Scientist: This site mixes exposed hydrophobic side chains with charges of both signs, mostly on helices. How does a nanobody cover the greasy parts without leaving a charge buried and unpaired? The target is a lysozyme inhibitor of the LprI family, from Pseudomonadota.

Its sequence is MFAQSDKSLNQTYGELRKQLPAAQQAVLKQSQLAWIKQRDSQCAREEADGYFVNLDCAVSLTDSRLEVLKERLRECASTGCEASKLGQ

The starting nanobody, numbered sequentially along its chain, is QVQLVESGGGLVQAGGSLRLSCAASGSIDYILRMGWYRQAPGKQRELVAAIYSAGFATYADSVKGRFTISRDNAKNTVYLQMNSLKPGDTAVYYCNLLAFSVSSLEDYWGQGTQVTVSS

Predicted structure:
């Protein structure tokens, strides 16, 4: 479940990156890193007896992010890549 | 550029243990996943274990309970502790890293290390 969502997200990130000039690639990367850290902070916790991940949380957030990146990719193919939205 | 250096493979009797190590070096911004794949002669490469940036680990069903993946983030190193080894575990084991290099999100692969389990 999570592995498949993660794979789809990373593939879509790569496709979107290829549509962008270098300055926008940097913006996209920083937003993706910020999102990954937020997902991990929200869905994972460290306990005395281990490190725990809420898989439903991780899958849900990852699938939602995938849809955001798919929307950016559709924009690039139609009206053009919107630089101001890549930071979101 | 990223380099992966694997170590710890070898020949072991069934029931024995080995510990694989993989150290990553080079221009690494952020590691999303570290893992191990294996490939036996005539078979496709298969995932053995992976550990994600969130600390979550996944395992192939065939190794659950016998293998443990762990990492040392300060050293960009991933380990695979392999216990209760079986002849069917014989394969070349490849380290894999999914990481940002500048803005590109790339898979990086080691050269592989041979693990041979004798009956």
């Amino acid at each position: 479940m999570f592995a498949q969502s993660d794979k789809s997200l990373n593939q879509t990130y790569g496709e979107l990156r290829k549509q962008l000039p270098a300055a926008q690639q940097a913006v996209l990367k920083q937003s993706q890193l910020a999102w990954i850290k937020q997902r991990d902070s929200q869905c994972a916790r460290e306990e005395a007896d281990g490190y725990f991940v809420n898989l439903d949380c991780a899958v849900s957030l990852t699938d939602s992010r995938l849809e955001v990146l798919k929307e950016r990719l559709r924009e690039c193919a139609s009206t053009g890549c919107e630089a101001s939205k890549l930071g979101q | 550029q990223v380099q992966l250096v694997e170590s710890g493979g070898g020949l072991v009797q069934a029931g024995g243990s080995l510990r694989l190590s993989c150290a990553a070096s080079g221009s690494i911004d952020y590691i999303l996943r570290m893992g191990w794949y294996r490939q036996a002669p005539g078979k496709q490469r298969e995932l053995v274990a992976a550990i994600y940036s969130a600390g979550f680990a996944t395992y192939a069903d065939s190794v659950k309970g016998r293998f443990t993946i762990s990492r040392d983030n300060a050293k960009n190193t991933v380990y695979l502790q392999m216990n209760s080894l079986k002849p069917g575990d014989t394969a070349v084991y490849y380290c894999n890293l999914l990481a940002f290099s500048v803005s590109s999100l790339e898979d990086y692969w080691g050269q592989g290390t041979q693990v041979t389990v004798s009956s």

Colleague: Every structure and binding effect here is computed, not measured. In the starting model, the binder's CDR1 lies against the target's K29, L33, I36 and K37. CDR2 meets F2, D40 and the strand residues Y51 and V53, while CDR3 reaches from N10 to L33. Each step is compared with the reference, the best design so far.

Scientist: After F56->L in CDR2 and S104->D in CDR3, does the binder hold the target more or less avidly?

Colleague: More avidly, the model suggests, so this becomes the reference. L56 keeps the target's F2 but gives up V53 and L55. S104 only grazed the target's R17, whereas D104 forms a salt bridge with it, hydrogen-bonds to Y13 and packs against K29. The binder's S103 loses its bonds to Y13 and R17, while its S101 gains a backbone bond to K29 and its Y52 reaches A3. An acid suits this basic patch, but neither edit can take sole credit.

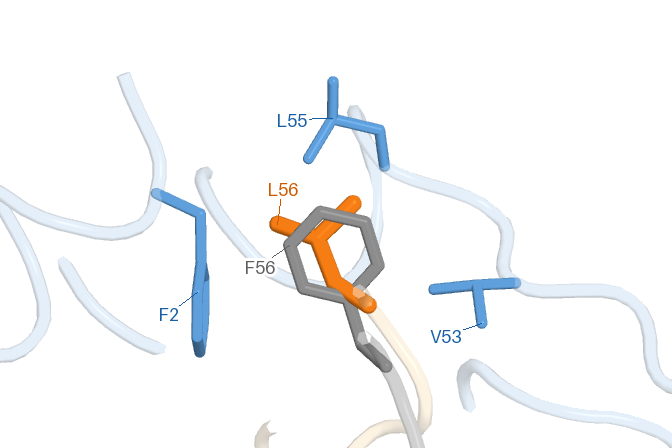
F56->L beside the target's F2, V53 and L55, with the old side chain gray, the new one orange and target residues blue. Dashes in these pictures mark polar contacts in a single prediction; the text goes by what most predictions agree on, which may be fewer bonds.

Scientist: Summarise the consequence of F100->V, in CDR3.

Colleague: Greatly reduced predicted binding. The ring of F100 rests against the target's Y13, K29, Q32 and L33, and with valine no reliable binding arrangement emerges. Valine is hydrophobic too, but probably too short to span those residues.

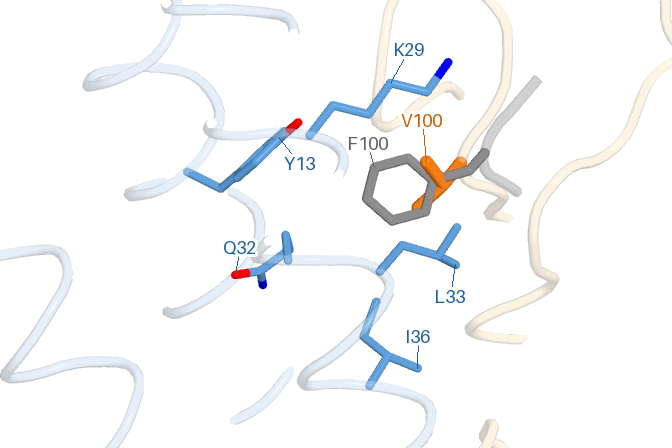
F100->V with the target's Y13, K29, Q32, L33 and I36.

Scientist: Does S53->H, in CDR2, tend to improve or spoil binding?

Colleague: It tends to spoil it in the model. The serine hydrogen-bonds to the target's D40, which histidine merely brushes. The bulkier ring presumably cannot put a donor where the small hydroxyl sits.

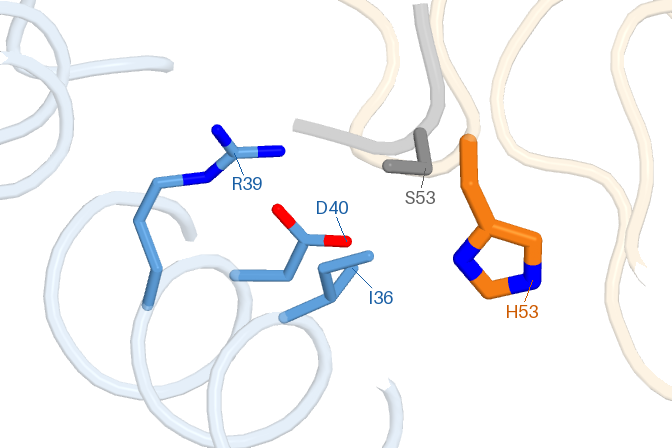
S53->H with the target's I36, R39 and D40.

Scientist: Is Y30->P in CDR1, together with L56->N, harmful or helpful?

Colleague: Very harmful, by prediction. In the reference, Y30 covers the target's L33, I36 and K37 and hydrogen-bonds to D40, while L56 touches F2. The variant cannot be placed with confidence. Proline may distort the loop, and asparagine is a polar partner for a phenyl ring, but the two effects cannot be separated.

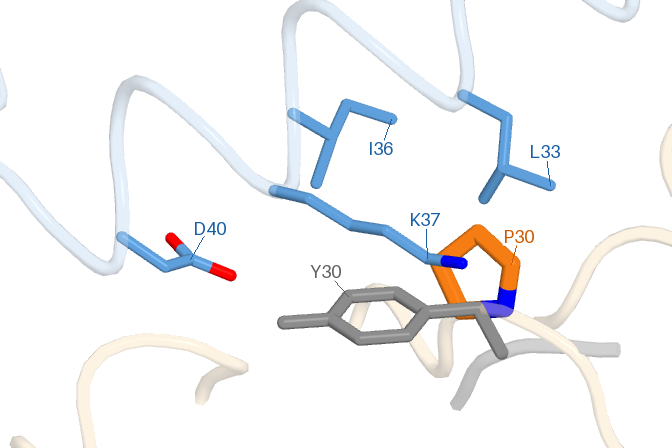
Y30->P, with the variant laid onto the earlier design's pose, near the target's L33, I36, K37 and D40.

Scientist: In the model, does D29->F, in CDR1, tighten or loosen the complex?

Colleague: It loosens the modelled complex. The binder's D29 forms a salt bridge with the target's K29, and phenylalanine hardly reaches that lysine. It seems to give up a charge pair with almost no packing in return.

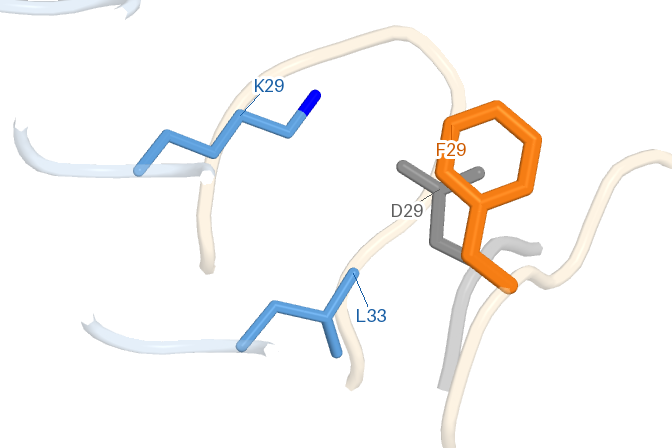
D29->F with the target's K29 and L33.

Scientist: Does a variant with L56->I and, in CDR3, L105->F lose affinity?

Colleague: Yes, predicted affinity is lost. I56 adds the target's V53 and L55 to the F2 contact, and F105 lies against N10 and Y13 just as leucine did. The contacts don't explain the loss, and either edit could be responsible. Touching more of the target need not mean fitting it better.

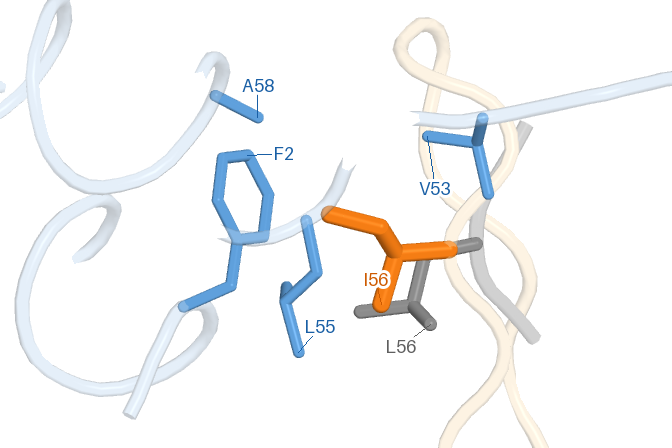
L56->I with the target's F2, V53, L55 and A58.

Scientist: After F100->S, is binding more or less avid?

Colleague: Less avid, the prediction says. The binder adopts a different pose, in which serine just skims the target's A3, and the ring's packing on Y13, K29, Q32 and L33 is gone. That suggests F100 helps set where the nanobody sits.

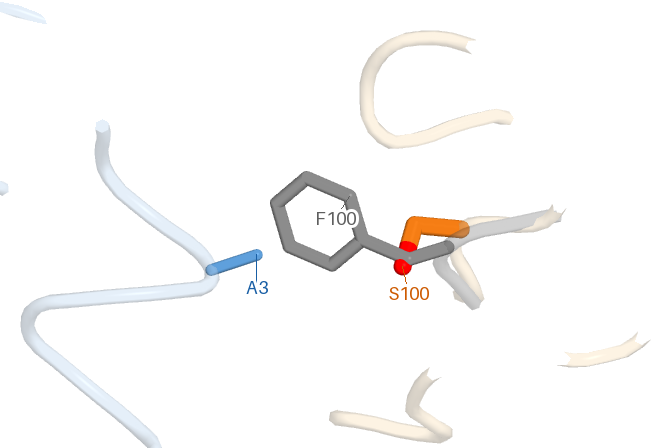
F100->S, with the old binder laid onto the new pose, near the target's A3.

Scientist: What is the consequence of V102->D, in CDR3?

Colleague: Enhanced predicted binding, and D102 is carried into the reference. Both valine and aspartate make only glancing contact with the target's K29, so direct contacts don't account for it. Longer-range attraction to the lysine is plausible, as is better solvation of a position that buries little.

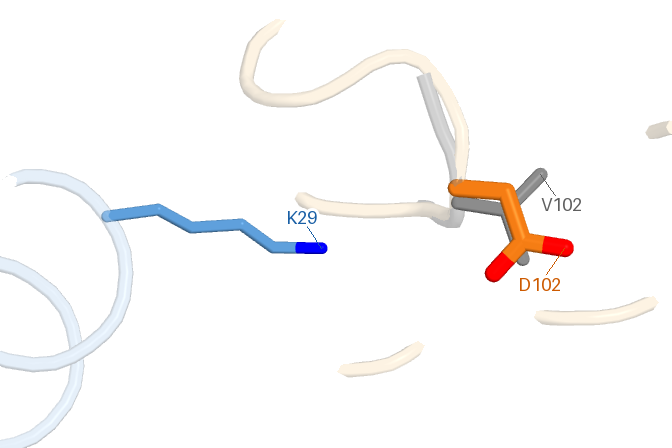
V102->D with the target's K29.

Scientist: Does D104->E tend to improve binding or spoil it?

Colleague: It is predicted to spoil it. Glutamate keeps the salt bridge to the target's R17, the hydrogen bond to Y13 and the packing on K29, but the binder's F100 loses the contact it has with I36 in this reference. The extra methylene may shift the loop even though the charge is unchanged.

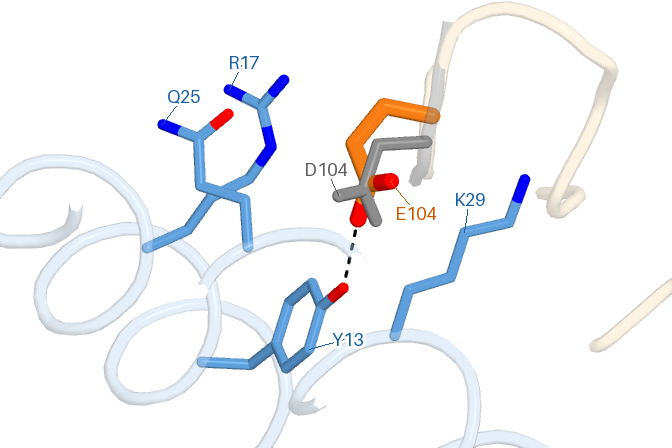
D104->E with the target's Y13, R17, Q25 and K29.

Scientist: Is S103->N, next door, harmful or helpful?

Colleague: Neither; it comes out roughly neutral in the model, and the reference stays. S103 now has no lasting contact with the target, and asparagine only grazes R17. Exchanging small polar groups that probably face solvent should change little.

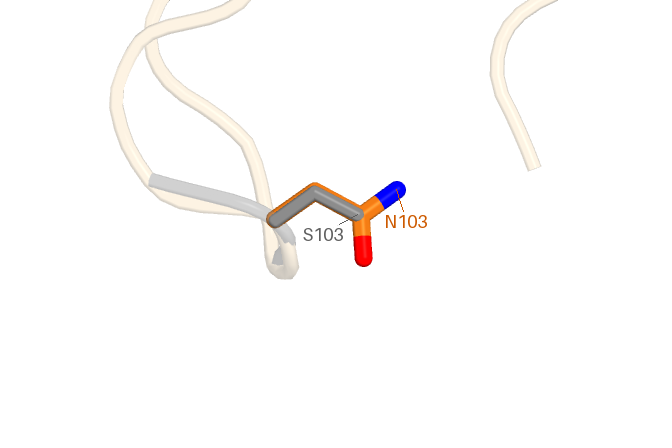
S103->N, with no target residue close enough to draw.

Scientist: Does S103->Q tighten or loosen the complex?

Colleague: Neither; the modelled complex is about as tight, so serine stays. Glutamine also just brushes the target's R17, where serine had no stable partner. The binder's L105 picks up a backbone hydrogen bond to R17, without evident benefit.

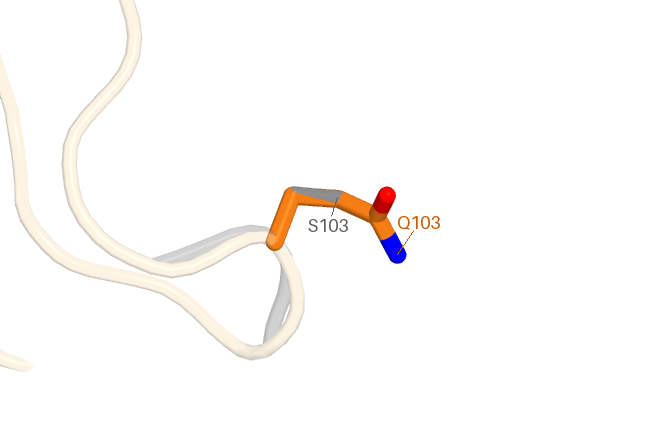
S103->Q, with no target residue near enough to be shown.

Scientist: Does the D29->G variant lose affinity?

Colleague: Yes, it is computed to lose affinity. The salt bridge to the target's K29 disappears, glycine makes no consistent contact, and the binder's F100 slips off Y13. Since both a large residue and a tiny one fall short here, the missing carboxylate is the likeliest common cause.

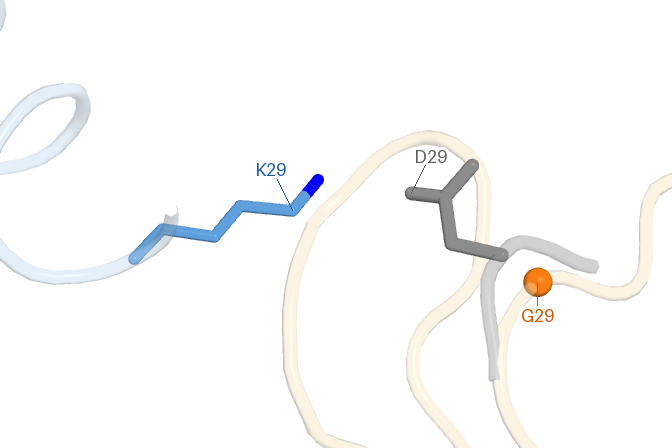
D29->G with the target's K29.

Scientist: With G55->W in CDR2, does the binder bind more or less avidly?

Colleague: Less avidly, going by the model. Glycine lies at the very edge of contact with the target's Y51 and V53, while tryptophan presses on both and on D40. The added packing doesn't explain a loss. Perhaps the loop needs glycine's backbone freedom, or the ring shields D40 from water.

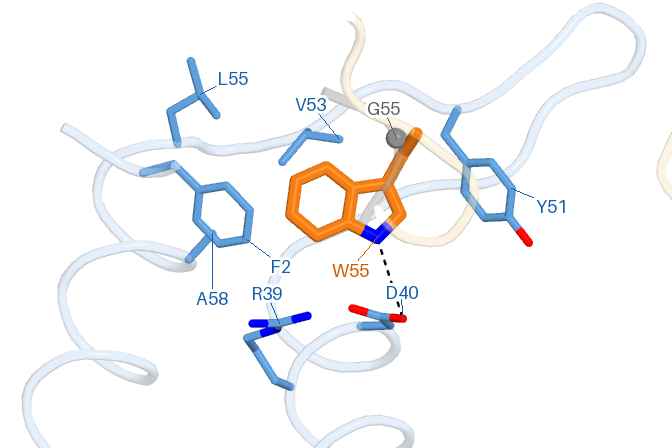
G55->W amid target residues including D40, Y51 and V53.

Scientist: Summarise what F100->D does to binding.

Colleague: Sharply reduced binding is predicted, with no dependable pose. The reference's ring contacts the target's Y13, K29, Q32, L33 and I36. Aspartate might seem a match for the lysine, but it cannot replace that broad nonpolar surface. As with valine and serine, losing the large ring appears to be what matters.

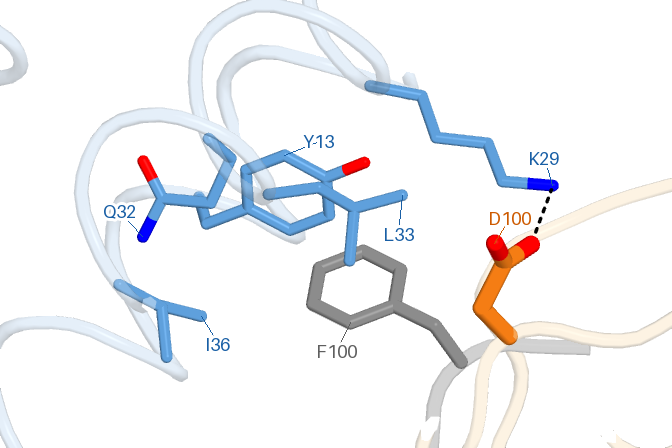
F100->D with the target's Y13, K29, Q32, L33 and I36.

Scientist: Do S103->Y and D104->V together tend to improve or spoil binding?

Colleague: They spoil it badly in the prediction, leaving no trustworthy placement. S103 had no regular partner, while D104 paired with the target's R17 and bonded to Y13. Valine can do neither, and two more hydrophobic side chains may suit this polar patch poorly, but neither edit can be blamed alone.

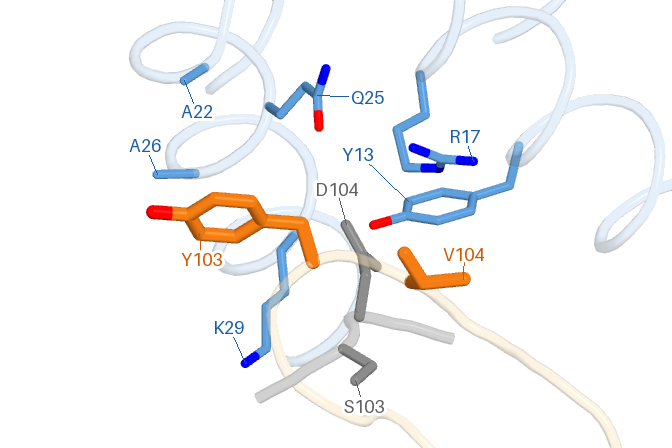
D104->V and S103->Y near target residues including Y13, R17, Q25 and K29.

Scientist: Is A54->I, in CDR2, harmful or helpful?

Colleague: Helpful, as modelled, and I54 joins the reference. Alanine only skirts the target's R39, D40, Y51 and V53. Isoleucine packs against F2, D40, C43 and V53, with a backbone hydrogen bond to Y51. It appears to fill a largely hydrophobic recess between helix and strand that a methyl group leaves open.

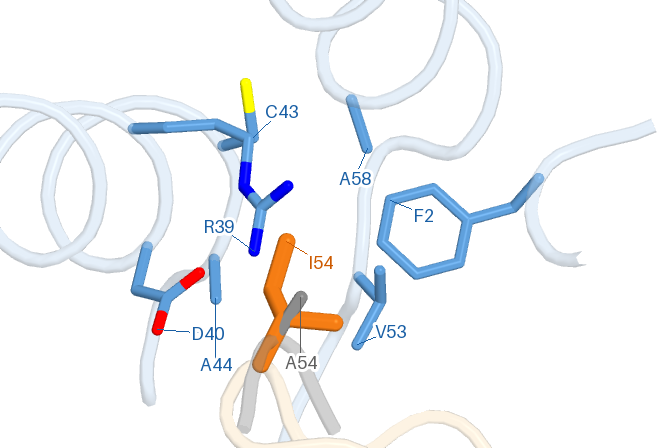
A54->I among target residues including F2, D40, C43 and V53.

Scientist: Does Y30->D tighten or loosen the complex?

Colleague: Neither, in the model, so tyrosine is kept. Aspartate retains the target's L33 but loses I36, K37 and the hydrogen bond to D40, and the binder's F100 also leaves I36. The contacts don't show why this costs so little, but the tyrosine seems less important than it looks.

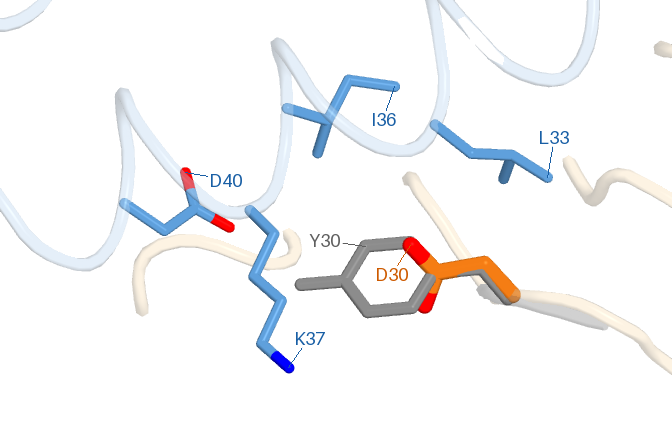
Y30->D with the target's L33, I36, K37 and D40.

Scientist: Does D104->S, restoring the starting residue, lose affinity?

Colleague: No, predicted affinity is about preserved, and the reference keeps D104. Serine still touches the target's R17, without the salt bridge or the Y13 and K29 contacts. The binder's S103 now bonds to Y13 and R17, and its I54 backbone to D40, which may compensate. Meanwhile its S101 lets go of K29, and its Y30 of I36 and D40. So the acid is dispensable in this background, a further reason not to credit it alone for the earlier gain.

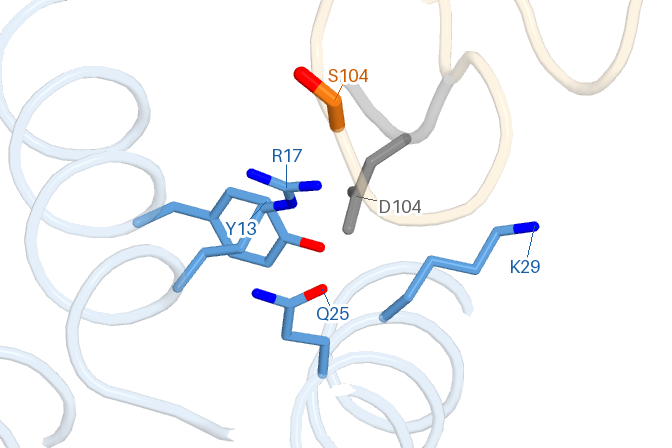
D104->S with the target's Y13, R17, Q25 and K29.

Scientist: After S53->A and, in CDR3, S101->K, is binding more or less avid?

Colleague: Far less avid, by prediction. Alanine cannot make the serine's hydrogen bond to the target's D40, and K101 lacks the backbone bond that S101 made to K29. The binder's Y30 also loses I36 and D40, and its I54 loses C43, although L56 gains V53 and S103 bonds to R17. The missing hydroxyl could contribute, as could repulsion between the lysines, but their shares are unknown.

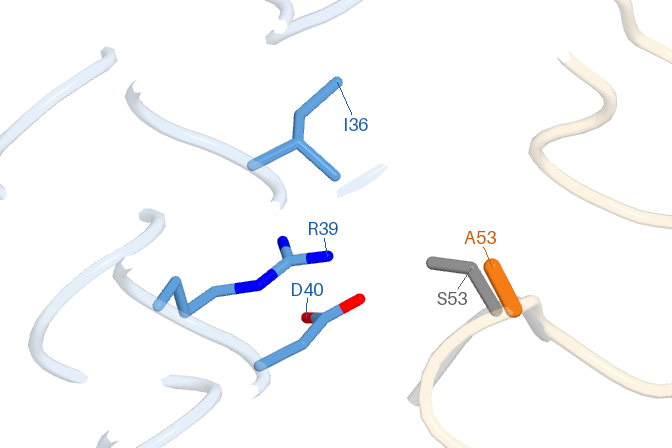
S53->A with the target's I36, R39 and D40.

Scientist: Which design is best overall?

Colleague: The one carrying A54->I, F56->L, V102->D and S104->D. It is predicted to bind far better than the start, with a confidently modelled interface.

Its sequence is QVQLVESGGGLVQAGGSLRLSCAASGSIDYILRMGWYRQAPGKQRELVAAIYSIGLATYADSVKGRFTISRDNAKNTVYLQMNSLKPGDTAVYYCNLLAFSDSDLEDYWGQGTQVTVSS

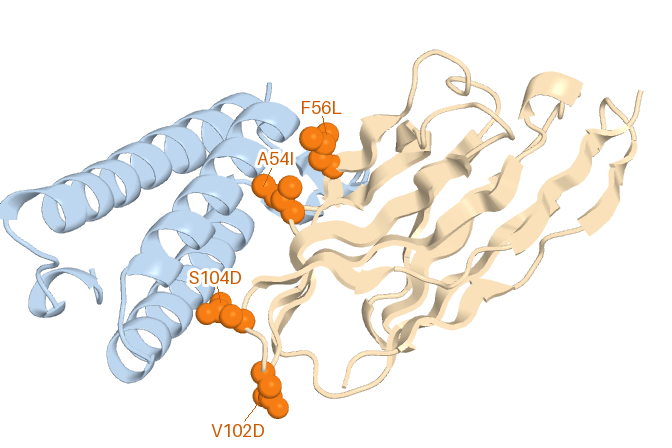
The final complex, with the target pale blue, the binder pale orange and side chains that differ from the start as orange spheres.

Scientist: What does this target want from a binder?

Colleague: The predictions favor a large ring at binder position 100, spread across the target's Y13 and K29 to I36, and a branched hydrophobe at 54, against F2, C43 and V53. They favor an acid at 29 to pair with the target's K29, another nearby at 102, and a small hydroxyl at 53 for D40. Position 104 takes aspartate or serine beside R17, and leucines serve at 56 and 105, though neither is examined alone. Position 103 tolerates polar amides, and 30 accepts aspartate.

They argue against shrinking F100, removing the charge at 29, putting bulk at 53 or 55 and lengthening the acid at 104. Proline at 30, asparagine at 56, lysine at 101, tyrosine at 103 and valine at 104 also call for caution, though each appears only alongside another edit.